User: The target is the ChaB protein from Actinokineospora, and the binder is a nanobody, numbered sequentially along its chain.

Target sequence: MPRPTSPKTLSQTHELVMSFRPAYTAPPADWKAFREKAARLYTEIADIDRHHHHEAMAWASSEREKAAEIGRAMREARAVEAK

Starting nanobody: QVQLVESGGGLVQPGGSLRLSCAASGSLFWLYAHGWYRQAPGKQRELVAHITSDGRTKYADSVKGRFTISRDNAKNTVYLQMNSLKPEDTAVYYCNEGLLFSFPSGYVPAGKYDSWGQGTQVTVSS

Here is the predicted structure of the unmutated complex.
Amino acid sequence: MPRPTSPKTLSQTHELVMSFRPAYTAPPADWKAFREKAARLYTEIADIDRHHHHEAMAWASSEREKAAEIGRAMREARAVEAK
Amino acid sequence: QVQLVESGGGLVQPGGSLRLSCAASGSLFWLYAHGWYRQAPGKQRELVAHITSDGRTKYADSVKGRFTISRDNAKNTVYLQMNSLKPEDTAVYYCNEGLLFSFPSGYVPAGKYDSWGQGTQVTVSS
């Protein structure tokens, strides 16, 4: 199967992000890493697909917020277990 | 349009060293995991070493302690440092780029996209 090239549109960016989305059972660390990678891809496409700049930045911000939420939950879980 | 170009193979004496390089063309190098595989005549291709996008490594038992995989995101290049080479290491070595082991747990959701180089010959002769 041919490897995807760098996306040139927001739509292609969505397709790439979906291609490495983890299974719903994946550990929190994998989900956090997925969200961070997606946010980077959406940030990069915002300056390439300029007609969709604001939508791309909104996707980047949303993924960043999801990653941060997972990070907070992981830290809280570790604090509980340490007791 | 992604090309992987291996270099650094050759003929060495037992106990010698070689450093293989794999230059990847493309802007998504930082996203993917990379690996080195080898195939000796009459044998199946086997994993030698791999490295995830966040730097975690895994080695075949037969090369642990002798081989080191590394990568340079700025140069889009993966390396295999091979020390203490043995005749049993004689094979064609292939570079691989894909989504395998892209996450902290080593999980890769789908192995849809794998790219392979053409290979570089390593010969260790006594």

Advisor: All structures and binding outcomes here are computed predictions, and none is measured in an experiment.

User: What does L99->N do in the binder's CDR3?

Advisor: Predicted affinity increases, and this design becomes the template, the running best on which substitutions are made. L99 rests against target F20, whereas N99 has no stable partner. Elsewhere, binder L100 takes up contact with F20, and the backbones of binder S25 and S53 form hydrogen bonds to target R3 and K37, respectively. The benefit may therefore be indirect.

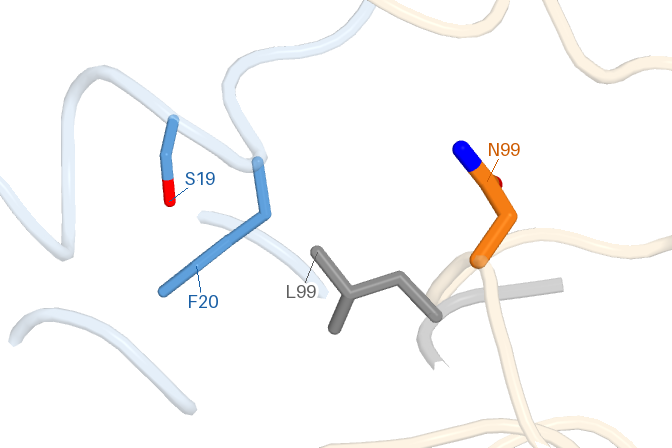
L99->N near target S19 and F20, with the old side chain gray, the new one orange and target residues blue. Here and below, any dashes link polar atoms that lie close in one sampled model; some don't hold up in repeat predictions, and the text doesn't count them.

User: How about Y32->L in CDR1?

Advisor: It comes out behind in the prediction, so Y32 stays. The tyrosine lies against target R3, which leucine hardly reaches. The binder shifts, gaining CDR3 contacts around target D30 but losing backbone hydrogen bonds to R3 and K37. A flat ring probably supports the arginine better than a short, branched chain.

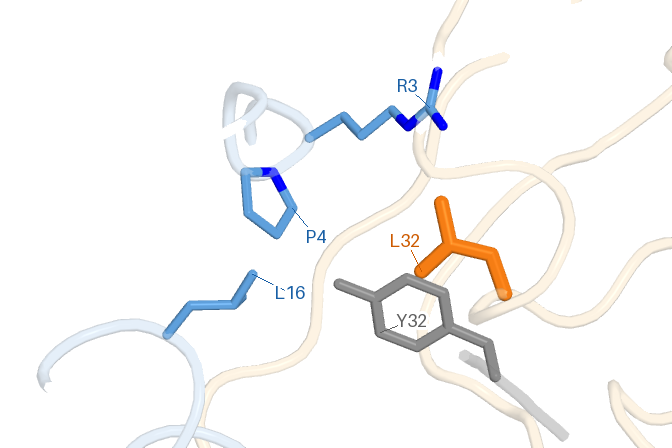
Y32->L with target R3, P4 and L16.

User: And S27->D + Y32->F?

Advisor: Predicted affinity increases greatly, and both enter the template. D27 preserves serine's hydrogen bonds to target R3 and S6, adds one to the S6 backbone, and fits against T5 and S6. F32 keeps tyrosine's contact with target R3 and also meets P4 and F20.

Aspartate is a good hydrogen bond acceptor for an exposed loop, and a ring without a hydroxyl may suit those nonpolar neighbors. Because the substitutions arrive together, neither can be credited alone.

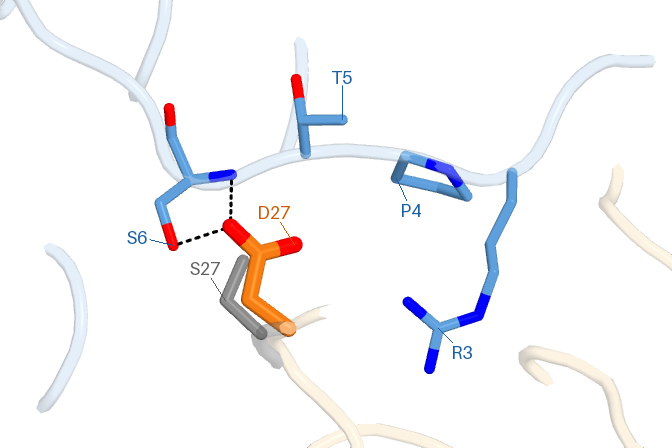
S27->D beside target R3, P4, T5 and S6.

User: What happens with G111->Q in CDR3?

Advisor: This round comes out behind in the prediction, and the template keeps glycine. Glutamine contacts target M1, which G111 only grazes. However, binder D27 loses target T5, binder L28 loses P4, and binder K112 loses its hydrogen bond to the S19 backbone. These losses seem to outweigh the new contacts.

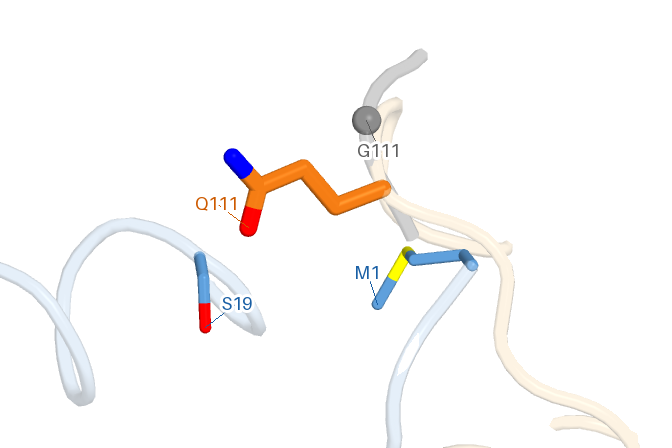
G111->Q with target M1 and S19.

User: What about L31->I in CDR1?

Advisor: Predicted affinity decreases, so leucine remains. L31 sits among target L16, F20, K37 and L41, while isoleucine retains only F20 and K37. The side chains are similarly hydrophobic, but branching next to the backbone probably leaves isoleucine less able to span this patch.

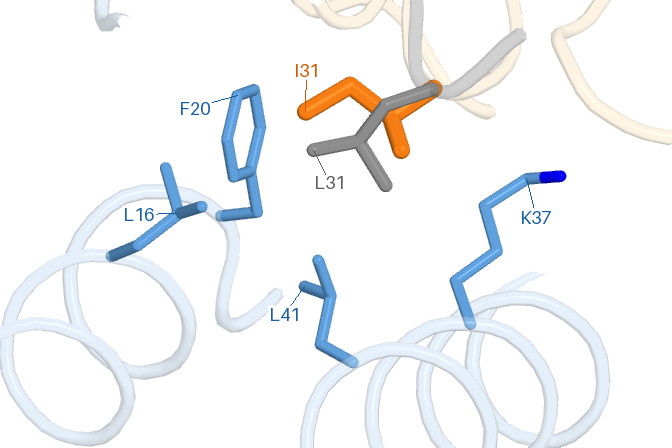
L31->I among target L16, F20, K37 and L41.

User: How does G26->W + E97->W fare?

Advisor: It falls far behind in the prediction, and neither substitution is kept. In CDR1, G26 only brushes target R3, whereas W26 lies against R3 and P4 and hydrogen bonds to the P4 backbone. In CDR3, W97 also meets R3 and P4, but glutamate's salt bridge to R3 disappears. The binder moves, and its D27 loses hydrogen bonds to the target loop. Either the bulk or the lost charge could be responsible.

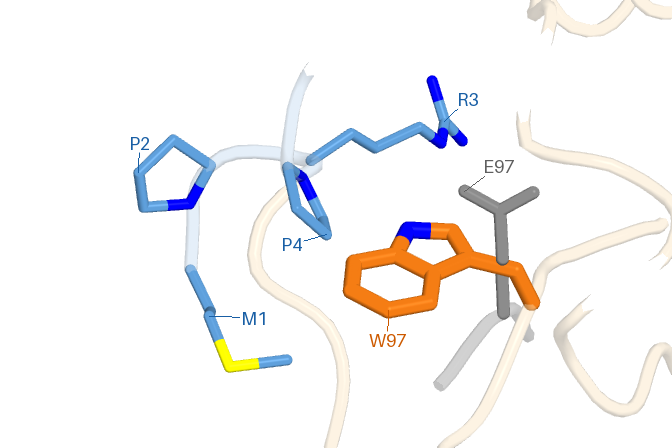
E97->W with target M1, P2, R3 and P4.

User: And G26->S by itself?

Advisor: Predicted affinity decreases sharply, leaving the template unchanged. Like glycine, serine scarcely meets target R3, yet neighboring binder D27 loses its T5 contact and its hydrogen bonds to R3 and the S6 backbone. Glycine may allow a backbone shape that positions D27, which would also fit the losses seen with tryptophan here.

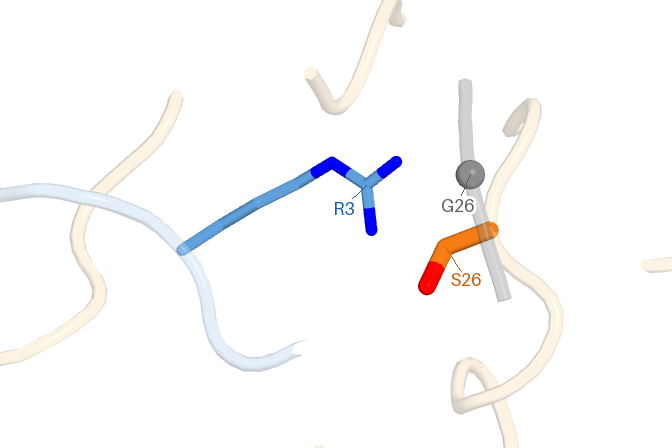
G26->S near target R3.

User: What does F29->M do in CDR1?

Advisor: The variant comes out far behind in the prediction, so F29 stays. Both side chains only skim target R3, so direct contact does not explain it. Nearby, binder D27, L28 and L31 lose packing against target S6, P4 and L16, respectively. The phenylalanine may brace CDR1 from within.

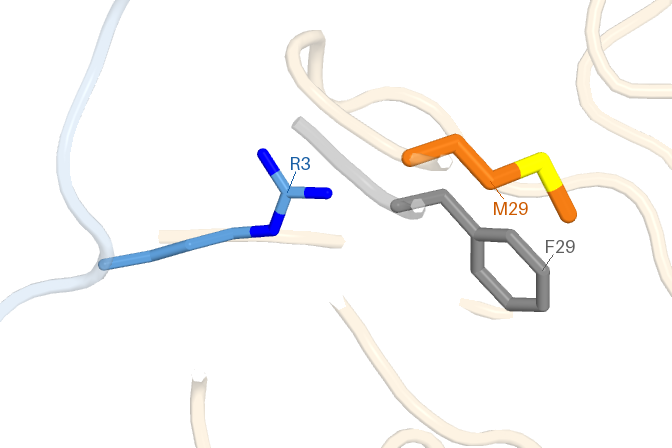
F29->M alongside target R3.

User: How about F32->W?

Advisor: There is a large decrease in predicted affinity, and phenylalanine is retained. F32 touches target R3, P4 and F20, but tryptophan keeps only P4 as the binder changes position. Binder N99 also loses the F20 contact it has in the template. With leucine trailing tyrosine earlier, this site appears to prefer a single aromatic ring.

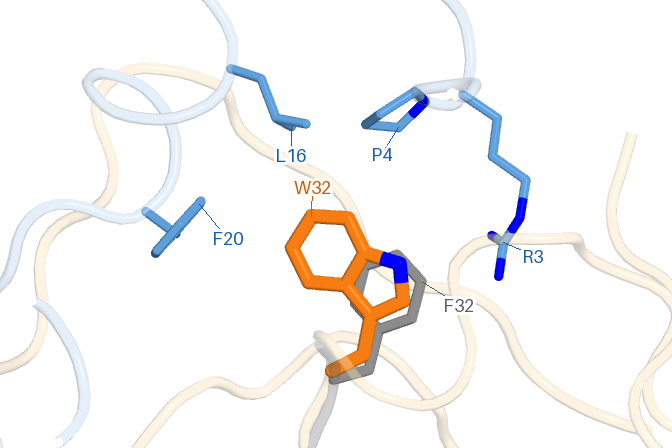
F32->W with target R3, P4, L16 and F20.

User: What comes of N99->S?

Advisor: Predicted affinity decreases, and the template keeps N99. In the current template, asparagine hydrogen bonds to the backbone of target S19 and leans on F20. Serine makes no lasting contact, and binder L31 loses target L16. Asparagine may combine a polar group that leucine lacks with a reach that serine lacks.

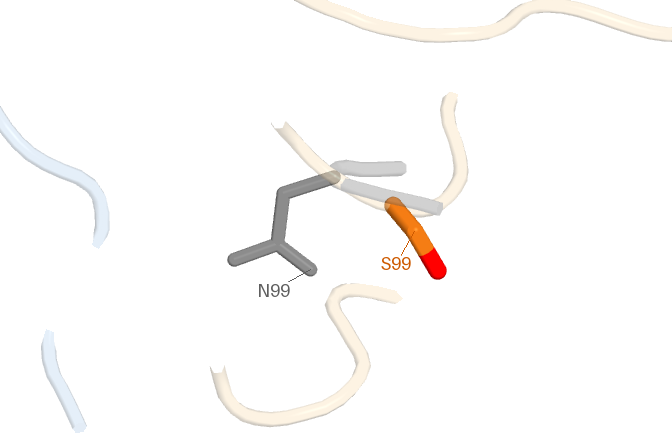
N99->S with the old binder overlaid on the new pose and no target residue close enough to draw.

User: And W30->F in CDR1?

Advisor: It ends up behind in the prediction, so W30 remains. Both residues lie against target K37, R40 and L41 and make a backbone hydrogen bond to K37, so the local contacts offer no explanation. Elsewhere, binder D27 and K112 lose hydrogen bonds to the target backbone at S6 and S19. Perhaps the larger ring steadies the wider interface.

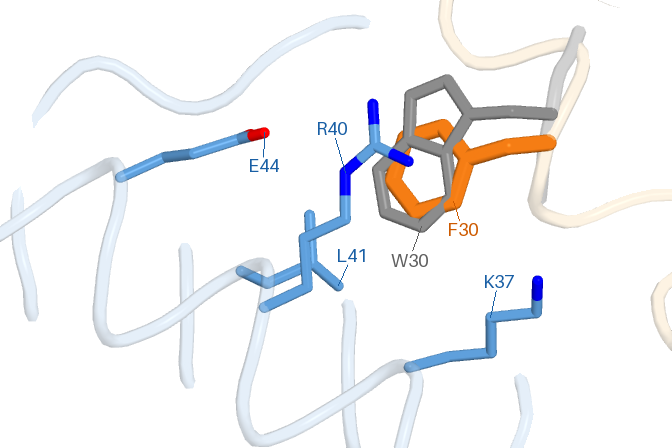
W30->F beside target K37, R40, L41 and E44.

User: What about L28->F + E97->P?

Advisor: Predicted affinity decreases steeply, and both are discarded. In the template, L28 of CDR1 lines target P4, T5 and S6, while E97 pairs with target R3. The variant cannot be placed reliably, so its contacts are unknown. Proline removes the charge and restricts the backbone, and phenylalanine might crowd the target loop, but this round cannot separate those effects.

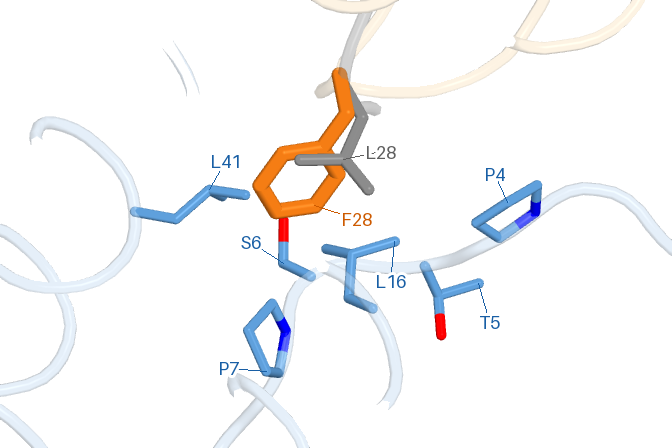
L28->F, with the variant overlaid on the earlier design's pose, near target P4, T5, S6, P7, L16 and L41.

User: What follows from S102->K in CDR3?

Advisor: Lysine comes out behind in the prediction, so serine stays. The backbone of S102 hydrogen bonds to target D30, whereas K102 finds no consistent partner, despite a charge that could pair with that aspartate. Binder F103 gains contacts with target P22 and D30, but CDR1 loses hydrogen bonds to target S6 and K37 and its contact with L16. The longer side chain may rearrange CDR3 at CDR1's expense.

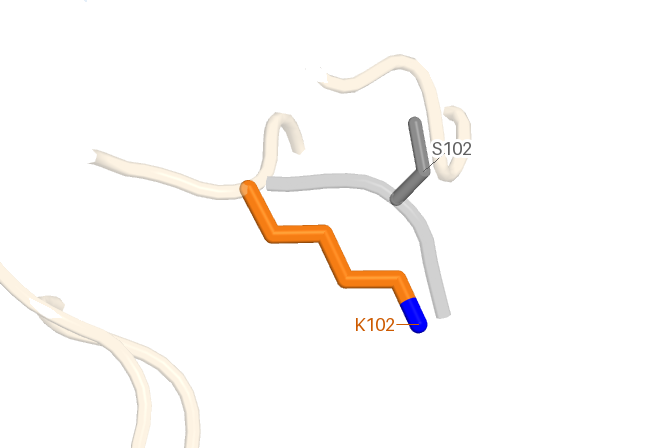
S102->K with the old binder overlaid on the new pose and no target residue near enough to draw.

User: What does E97->F do alone?

Advisor: It lands far behind in the prediction, and E97 stays. Phenylalanine cannot form the salt bridge to target R3, and no trustworthy arrangement of the complex emerges. This round isolates position 97 and suggests that its charge pair helps anchor the binder, although the ring's bulk may also matter.

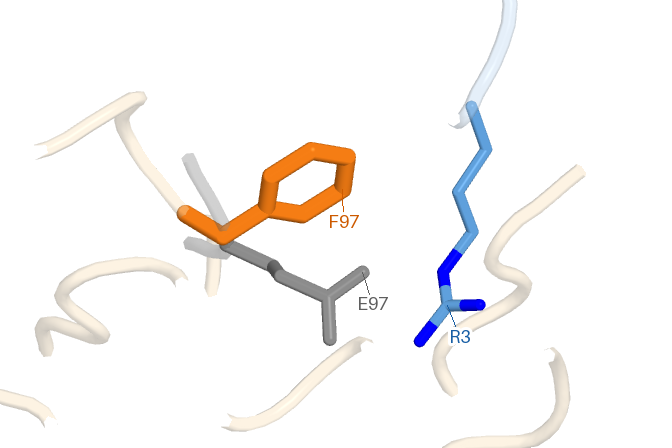
E97->F near target R3, with the variant overlaid on the earlier design's pose.

User: How does D27->T + E97->D turn out?

Advisor: Predicted affinity decreases greatly, so the template stands. D97 still forms a salt bridge with target R3, and T27 still hydrogen bonds to S6, but it lacks aspartate's contacts with R3 and T5. The binder shifts, and its W30 and S53 lose backbone hydrogen bonds to target K37. Keeping the salt bridge is evidently not enough. The shorter acid may pull the binder out of place, or threonine may hold the loop less well.

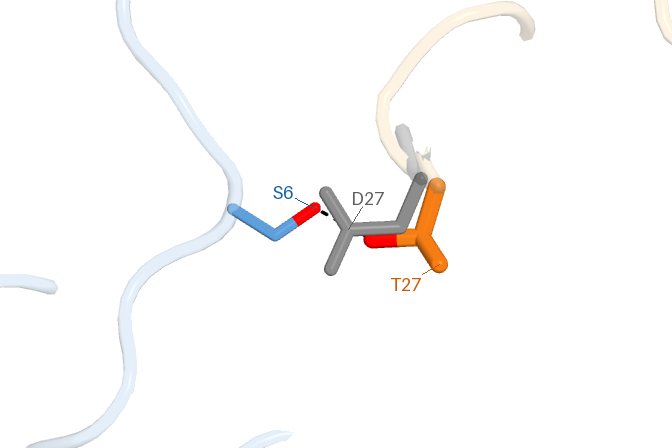
D27->T near target S6, with the old binder overlaid on the new pose.

User: What about F101->E in CDR3?

Advisor: It comes out ahead in the prediction and becomes the template. F101 rests against target F20, D30, A33, F34 and K37. Glutamate gives up much of that surface, still touching D30 and forming a salt bridge with K37. Binder S53 and the backbone of binder L31 also gain hydrogen bonds to K37, although binder W30 loses its own and D27 loses some packing. Pairing with the lysine's charge seems to be worth more than the broad aromatic contact.

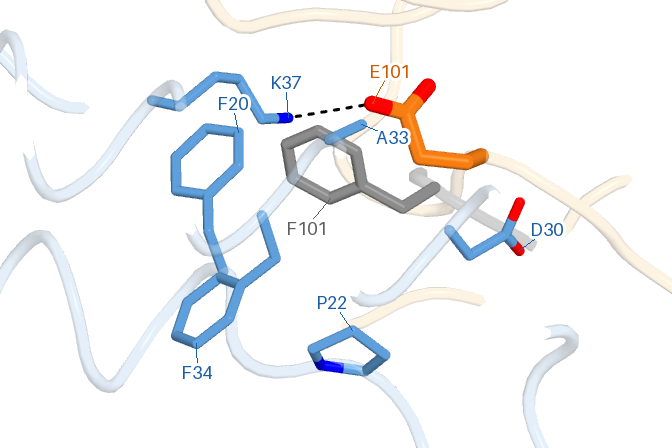
F101->E with target F20, P22, D30, A33, F34 and K37.

User: Which design is best overall, and what does this target want from a binder?

Advisor: The best carries S27->D + Y32->F + L99->N + F101->E. It comes out far ahead of the starting nanobody in the prediction, with a confidently modelled interface.

Final nanobody: QVQLVESGGGLVQPGGSLRLSCAASGDLFWLFAHGWYRQAPGKQRELVAHITSDGRTKYADSVKGRFTISRDNAKNTVYLQMNSLKPEDTAVYYCNEGNLESFPSGYVPAGKYDSWGQGTQVTVSS

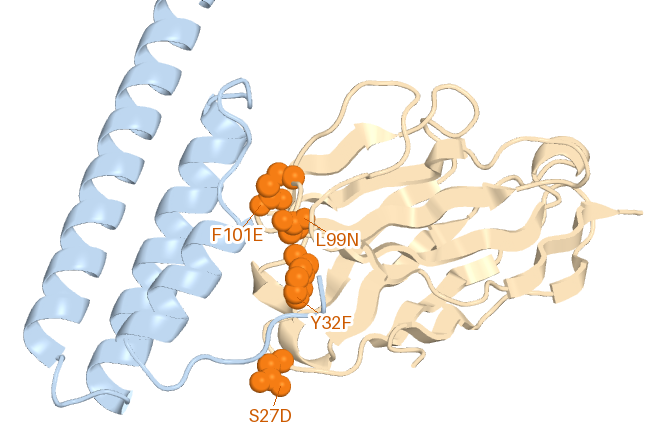
The whole final complex, with the target pale blue, the binder pale orange and the side chains that differ from the start as orange spheres.

The predictions favor a binder that holds both the target's N-terminal loop and its helical face. In CDR3, that means glutamates at 97 and 101 to pair with target R3 and K37, asparagine at 99 beside S19 and F20, and serine at 102 to hydrogen bond with D30.

In CDR1, they favor aspartate at 27 and leucine at 28 along the target loop, tryptophan at 30 and leucine at 31 against the helices, and a single aromatic ring at 32 between target R3, P4 and F20. Binder G26 and F29 are worth keeping despite little direct contact, probably because they shape CDR1.

The predictions disfavor removing the acid at 97, putting leucine or tryptophan at 32, and placing long side chains at 102 or 111. Even conservative substitutions at binder positions 30 and 31 decrease predicted affinity.